Engineer: This site on a Roseovarius N-acetyltransferase sets leucines and a methionine beside a glycine-rich loop and several arginines, so a binder faces oily surface, backbone and positive charge together.

The target is: MSQSLTALRPVAERDHPVLSELRQDVVLQRMLLGAAEPITEPVADWLTRRAAAGWIMTVTDAADTCLGYVQLFDRHDNNRTAWFGICLALQARGRGHGRAATLQTLEIARTEMNLRKVSLKVRADNPASRLYSRLGFRAVGTQRAEYDDGATLHDVVIMEYLFDGRSAA

The starting minibinder is: MSEEEIDFINEIALILYRAVKKLARKLRKELSENADDEEAKEIKRALLYLEQELMYYYFMIMDWLEEEEEEERE

Analyst: Every structure and outcome here is computed, and none is measured.

Engineer: Binder Y58 hydrogen-bonds to target L90's backbone, F59 nestles among target L28, M31, L32, R93, N126 and P127, and L65 grazes target G94. What does Y58L/F59D/L65N do to affinity?

Analyst: Predicted affinity falls sharply, and no reliable complex emerges. A carboxylate in that oily pocket is a likely cost, though the mutations aren't separated.

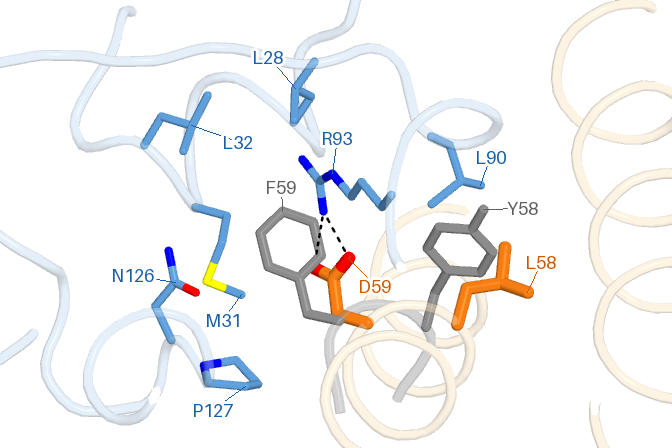
Binder F59D and Y58L near target L28, M31, L32 and L90, with old side chains gray, new ones orange and target residues blue. Throughout, dashed lines are the polar contacts of just the one model drawn; the discussion ignores those that don't recur across predictions.

Engineer: Binder L14 touches target L90 and Q91, E66 hydrogen-bonds to the target's G94–G96 backbone, and R73 reaches target M1 and Q3. Does L14I/E66M/R73E attach better?

Analyst: No, far less well in the prediction, with no dependable placement. Methionine cannot replace those hydrogen bonds, which may contribute.

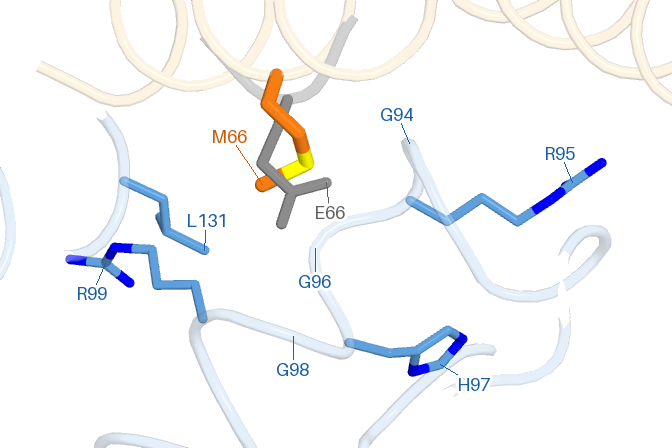
Binder E66M beside target G94, R95 and G96.

Engineer: Binder E70 pairs with target R134 and touches R99. After L14H/E70Q, is binding more or less avid?

Analyst: Less avid, the model suggests. H14 loses target L90, and Q70 only brushes the arginines. Lost nonpolar contact and lost charge could both matter.

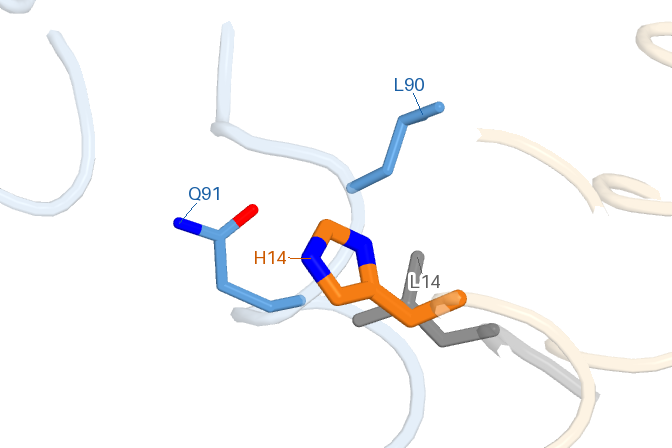
Binder L14H near target L90 and Q91.

Engineer: Binder F59 occupies its pocket, while E69 skims target Q3 and G96. Would F59Y/E69D hurt the grip?

Analyst: Yes, predicted binding weakens greatly, and the binder's position becomes uncertain. The pocket may have no room for a hydroxyl, although E69D could share the blame.

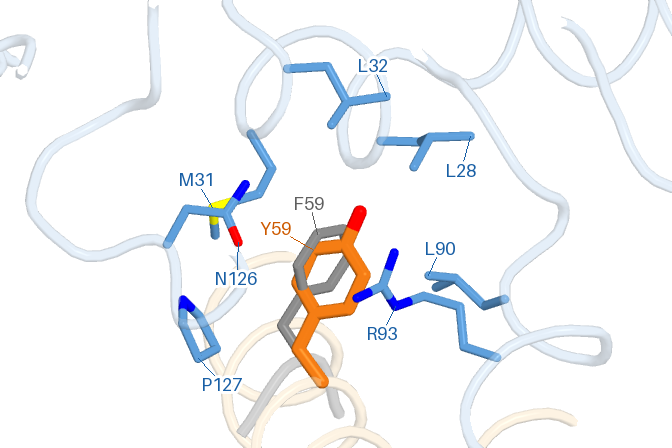
Binder F59Y among target L28, M31, L32 and P127.

Engineer: Is Y58G alone, at the binder's contact with target L90, predicted to bind more strongly?

Analyst: No, much more weakly, with no credible docking. Glycine removes both ring and hydrogen bond, and probably loosens the helix.

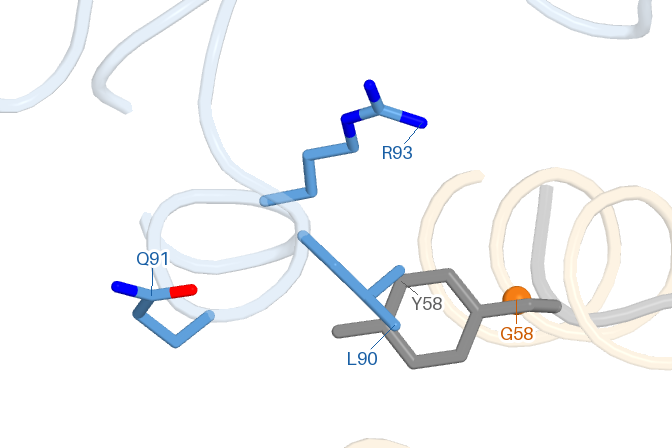
Binder Y58G near target L90, Q91 and R93.

Engineer: Binder N10 hydrogen-bonds to target R95 and the R93 backbone, and R73 lies near the like-charged target R99. How does N10V/R73E affect affinity?

Analyst: There is no discernible predicted effect, so the starting design stays. V10 only grazes target Q91 and R95, and E73 makes no lasting contact. The old contacts may be dispensable, or relieved repulsion may offset their loss.

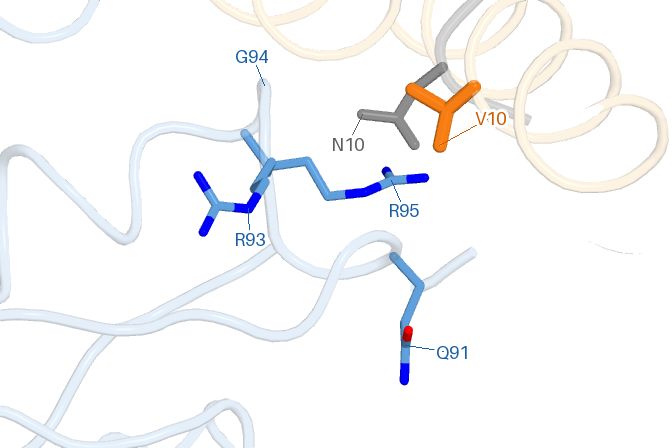
Binder N10V near target Q91, R93 and R95.

Engineer: Binder M55 rests against target V27, L28 and L90. Does M55F attach better?

Analyst: No, predicted attachment is far poorer, without a trustworthy arrangement. A rigid ring probably cannot fit where flexible methionine does.

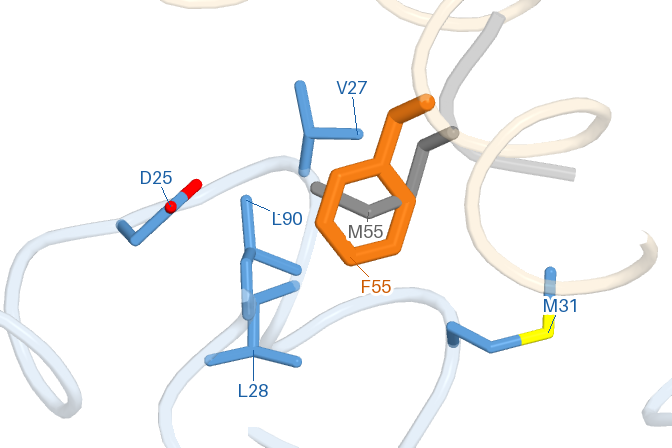
Binder M55F beside target V27, L28 and L90.

Engineer: Binder L48 has no consistent target contact. Does L48D bind more or less avidly?

Analyst: More avidly, by prediction, making it the best design so far. D48 also stays clear of the target, but binder Q52 gains a hydrogen bond to target V27's backbone. The benefit seems indirect.

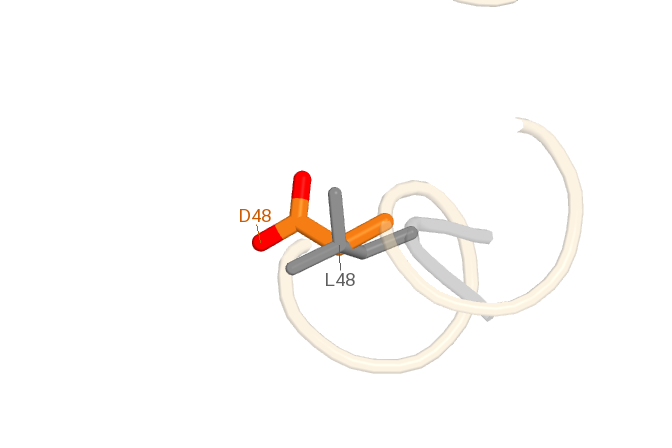
Binder L48D, with no target residue close enough to draw.

Engineer: With L48D kept, binder Y56 touches target M31 and D125, M60 touches target P127, and E67 touches target R134. Would Y56R/M60Q/E67D hurt the grip?

Analyst: Yes, modelled binding weakens. R56 and Q60 keep those neighbors, and D67 forms salt bridges with target R130 and R134. Polar replacements may cover the nonpolar surface less well.

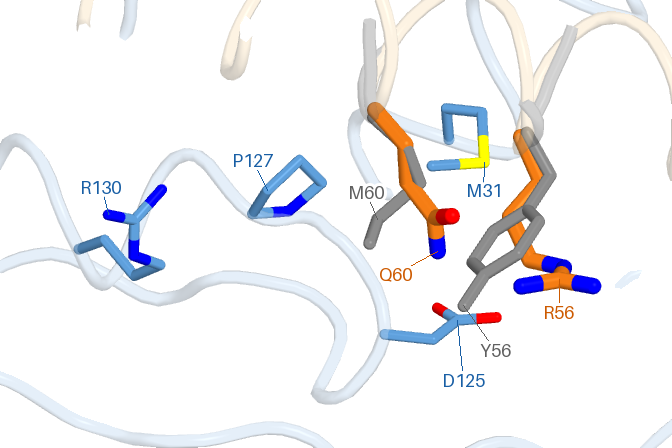
Binder Y56R and M60Q near target M31, D125 and P127.

Engineer: Binder D63 touches target P127 and pairs with R130, while R73 sits near target R99. Is D63E/R73E predicted to bind more strongly?

Analyst: No, it appears comparable and isn't kept. E63 shifts its salt bridge to target R134, and E73 grazes target M1. Apparently either acid suits this patch.

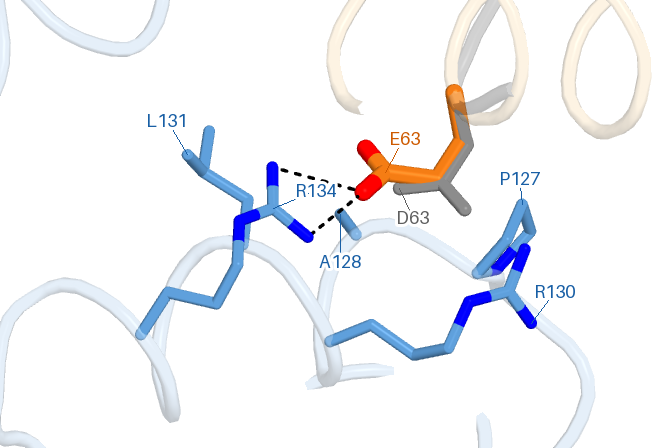
Binder D63E near target P127, R130 and R134.

Engineer: Binder E51 touches target V27, E66 bonds to the target's R95 and G96 backbone, and E70 meets target R99 and R134. What is the effect of E51L/E66P/E70S?

Analyst: Computed affinity decreases. L51 still touches target V27, but P66 and S70 disengage, the binder shifts, and its N10 loses its hydrogen bonds. Proline plausibly distorts the helix besides removing an acid.

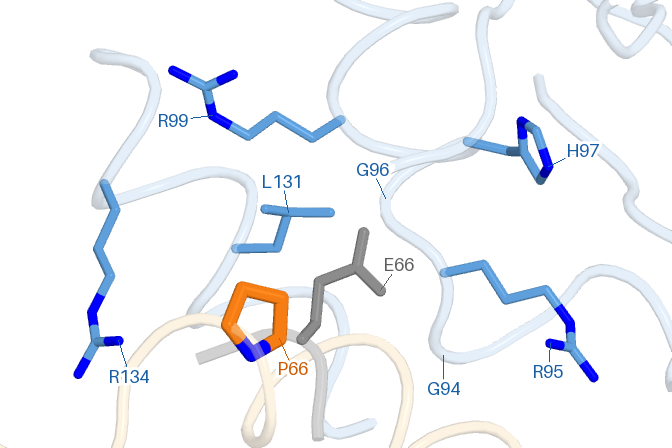
Binder E66P beside target G94, R95 and G96.

Engineer: Does Y56N alone, at the binder's contact with target M31 and D125, attach better?

Analyst: No, it is expected to attach less well. N56 keeps target M31 and bonds to R123 but leaves D125, and binder Q52 loses its contacts. One new hydrogen bond apparently cannot compensate.

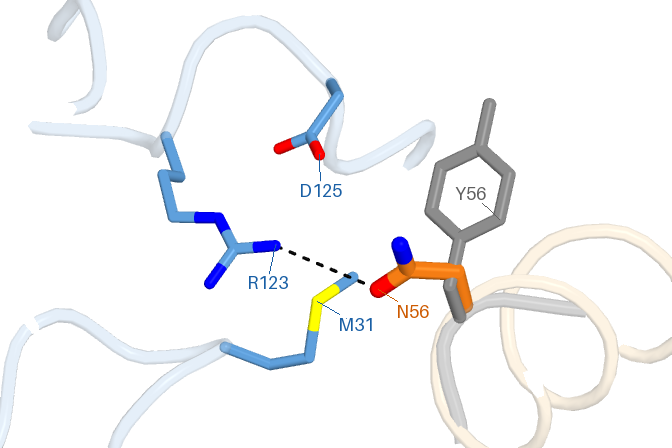
Binder Y56N near target M31, R123 and D125.

Engineer: Binder K21 pairs with target D25, F59 fills the pocket, and M60 touches target P127. After K21N/F59D/M60W, is binding more or less avid?

Analyst: Far less avid, as modelled. N21 loses its partner, and W60 touches target P127 and R130. D59 pairs with target R93 but abandons L28, M31 and L32, probably a poor trade.

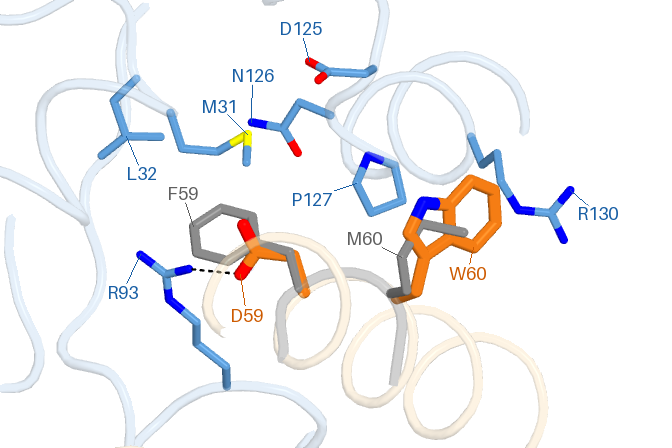
Binder F59D and M60W near target M31, R93, P127 and R130.

Engineer: Binder L14 lies against target L90 and Q91, and E66 bonds to the target's glycine-rich loop. Would L14F/E66D hurt the grip?

Analyst: No, predicted binding improves, and both mutations join the best design so far. F14 keeps the same neighbors, while D66 retains the backbone bonds and also touches target G94. A broader ring or a shorter acid may fit more snugly; neither is isolated.

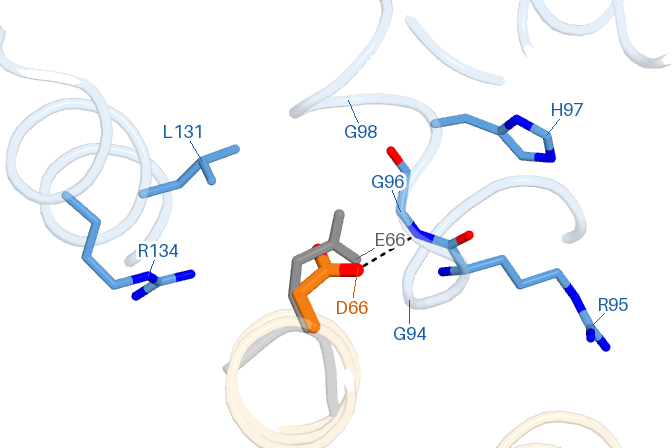
Binder E66D beside target G94, R95 and G96.

Engineer: Binder E11 grazes target R95, Y56 touches target M31 and D125, and E69 now bonds to target G96's backbone. Is E11D/Y56H/E69R predicted to bind more strongly?

Analyst: Yes, and all three carry forward. D11 takes over binder D7's salt bridge with target R95. H56 keeps its neighbors and bonds to target D125's backbone, while R69 bonds to target G94's backbone despite the nearby positive R95. Any of these could help.

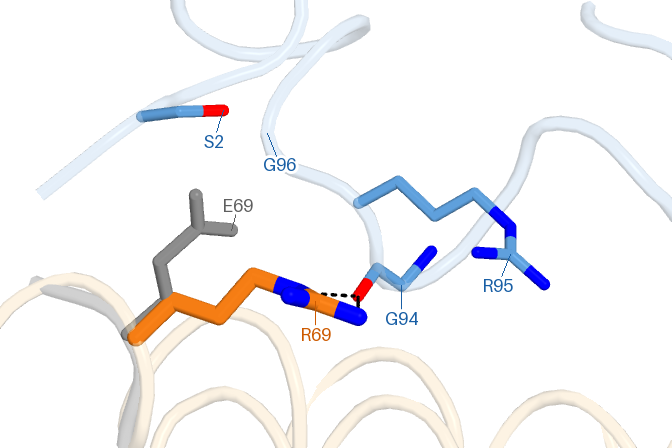
Binder E69R near target G94, R95 and G96.

Engineer: Binder L27 makes no lasting target contact, Y58 holds target L90, and M60 touches target P127. How does L27A/Y58H/M60V affect affinity?

Analyst: Predicted affinity decreases. H58 and V60 preserve those contacts, and binder L65 slips off target G94. The contacts offer little explanation.

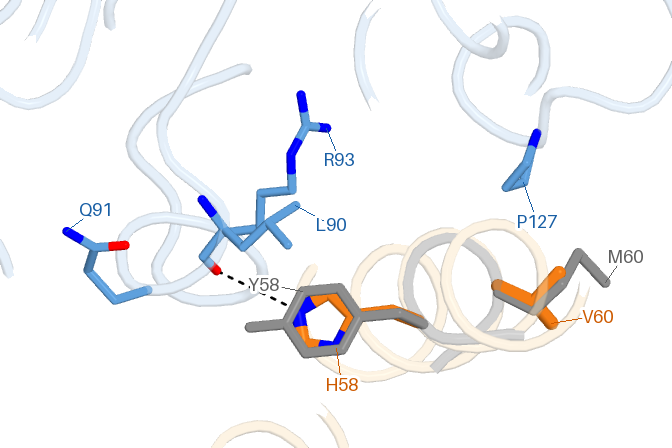
Binder Y58H and M60V near target L90 and P127.

Engineer: Binder H56 bonds to target D125, Y58 bonds to target L90, and F59 fills the pocket. Does H56I/Y58L/F59M attach better?

Analyst: No, less well in the model. Both hydrogen bonds disappear, and M59 reaches only target M31 and P127, probably leaving the pocket underfilled.

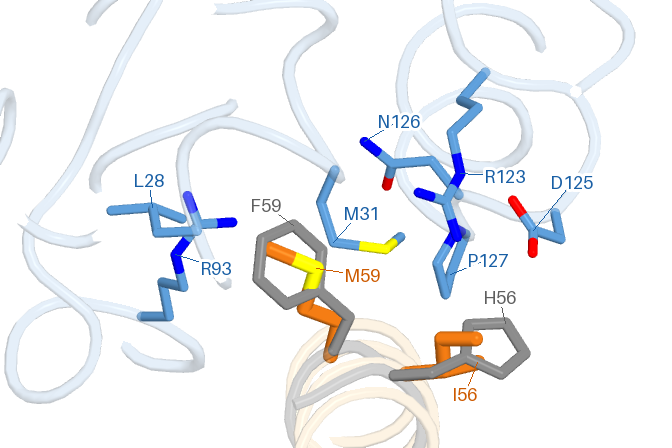
Binder F59M and H56I near target L28, M31, D125 and P127.

Engineer: Binder E51 now only brushes target V27. Does E51A bind more or less avidly?

Analyst: Much less avidly, the prediction says. A51 still brushes target V27, but binder N10 and D11 lose their bonds to target R95, while D7 regains its salt bridge. The local contact doesn't explain so large a loss.

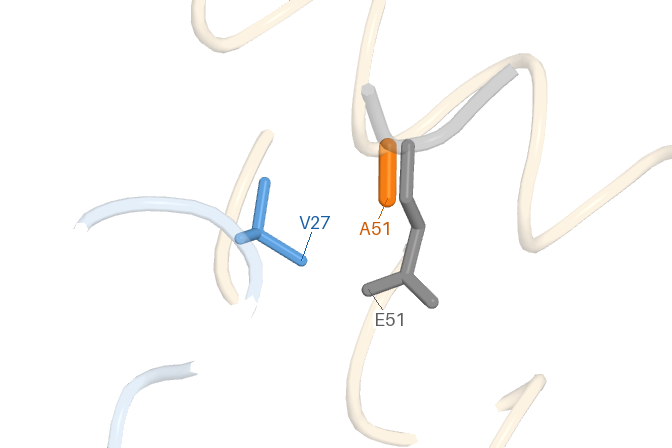
Binder E51A beside target V27.

Engineer: Which design comes out best overall?

Analyst: The one carrying E11D/L14F/L48D/Y56H/E66D/E69R, predicted to bind far better than the start, with a confidently modelled interface.

Its sequence is: MSEEEIDFINDIAFILYRAVKKLARKLRKELSENADDEEAKEIKRALDYLEQELMHYYFMIMDWLDEEREEERE

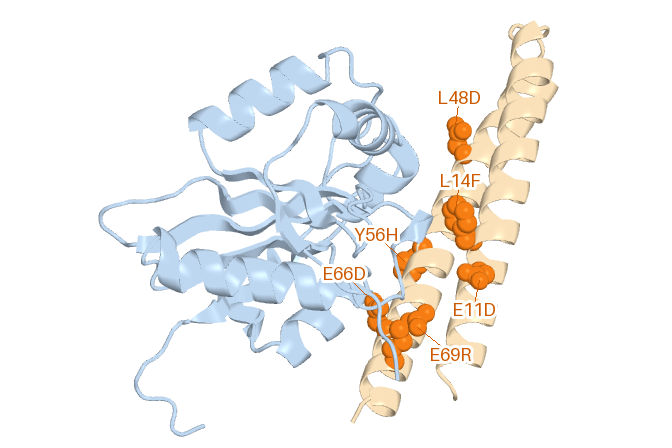
The final complex, with the target pale blue, the binder pale orange and side chains that differ from the start as orange spheres.

Engineer: What does this target want from a binder?

Analyst: The predictions favor a closely fitted nonpolar center: binder F59 in the pocket around target L28, M31 and L32, with flexible M55 and aromatic Y58 against target L90. The best design flanks these with rings at 14 and 56 and methionine at 60.

Around that center, they favor a binder acid at 66 for the target's loop backbone and acids at 63, 67 and 70 facing target R130 and R134. D11 and R69 also engage the loop, though their individual value is unresolved. Binder D48 and E51 are favored despite little direct contact, while 10 and 73 look more tolerant.

Avoid phenylalanine at 55, glycine at 58, asparagine at 56 and alanine at 51, each unfavorable alone. Replacing F59, or putting methionine or proline at 66, also accompanies weaker predicted binding, though only in steps with other mutations.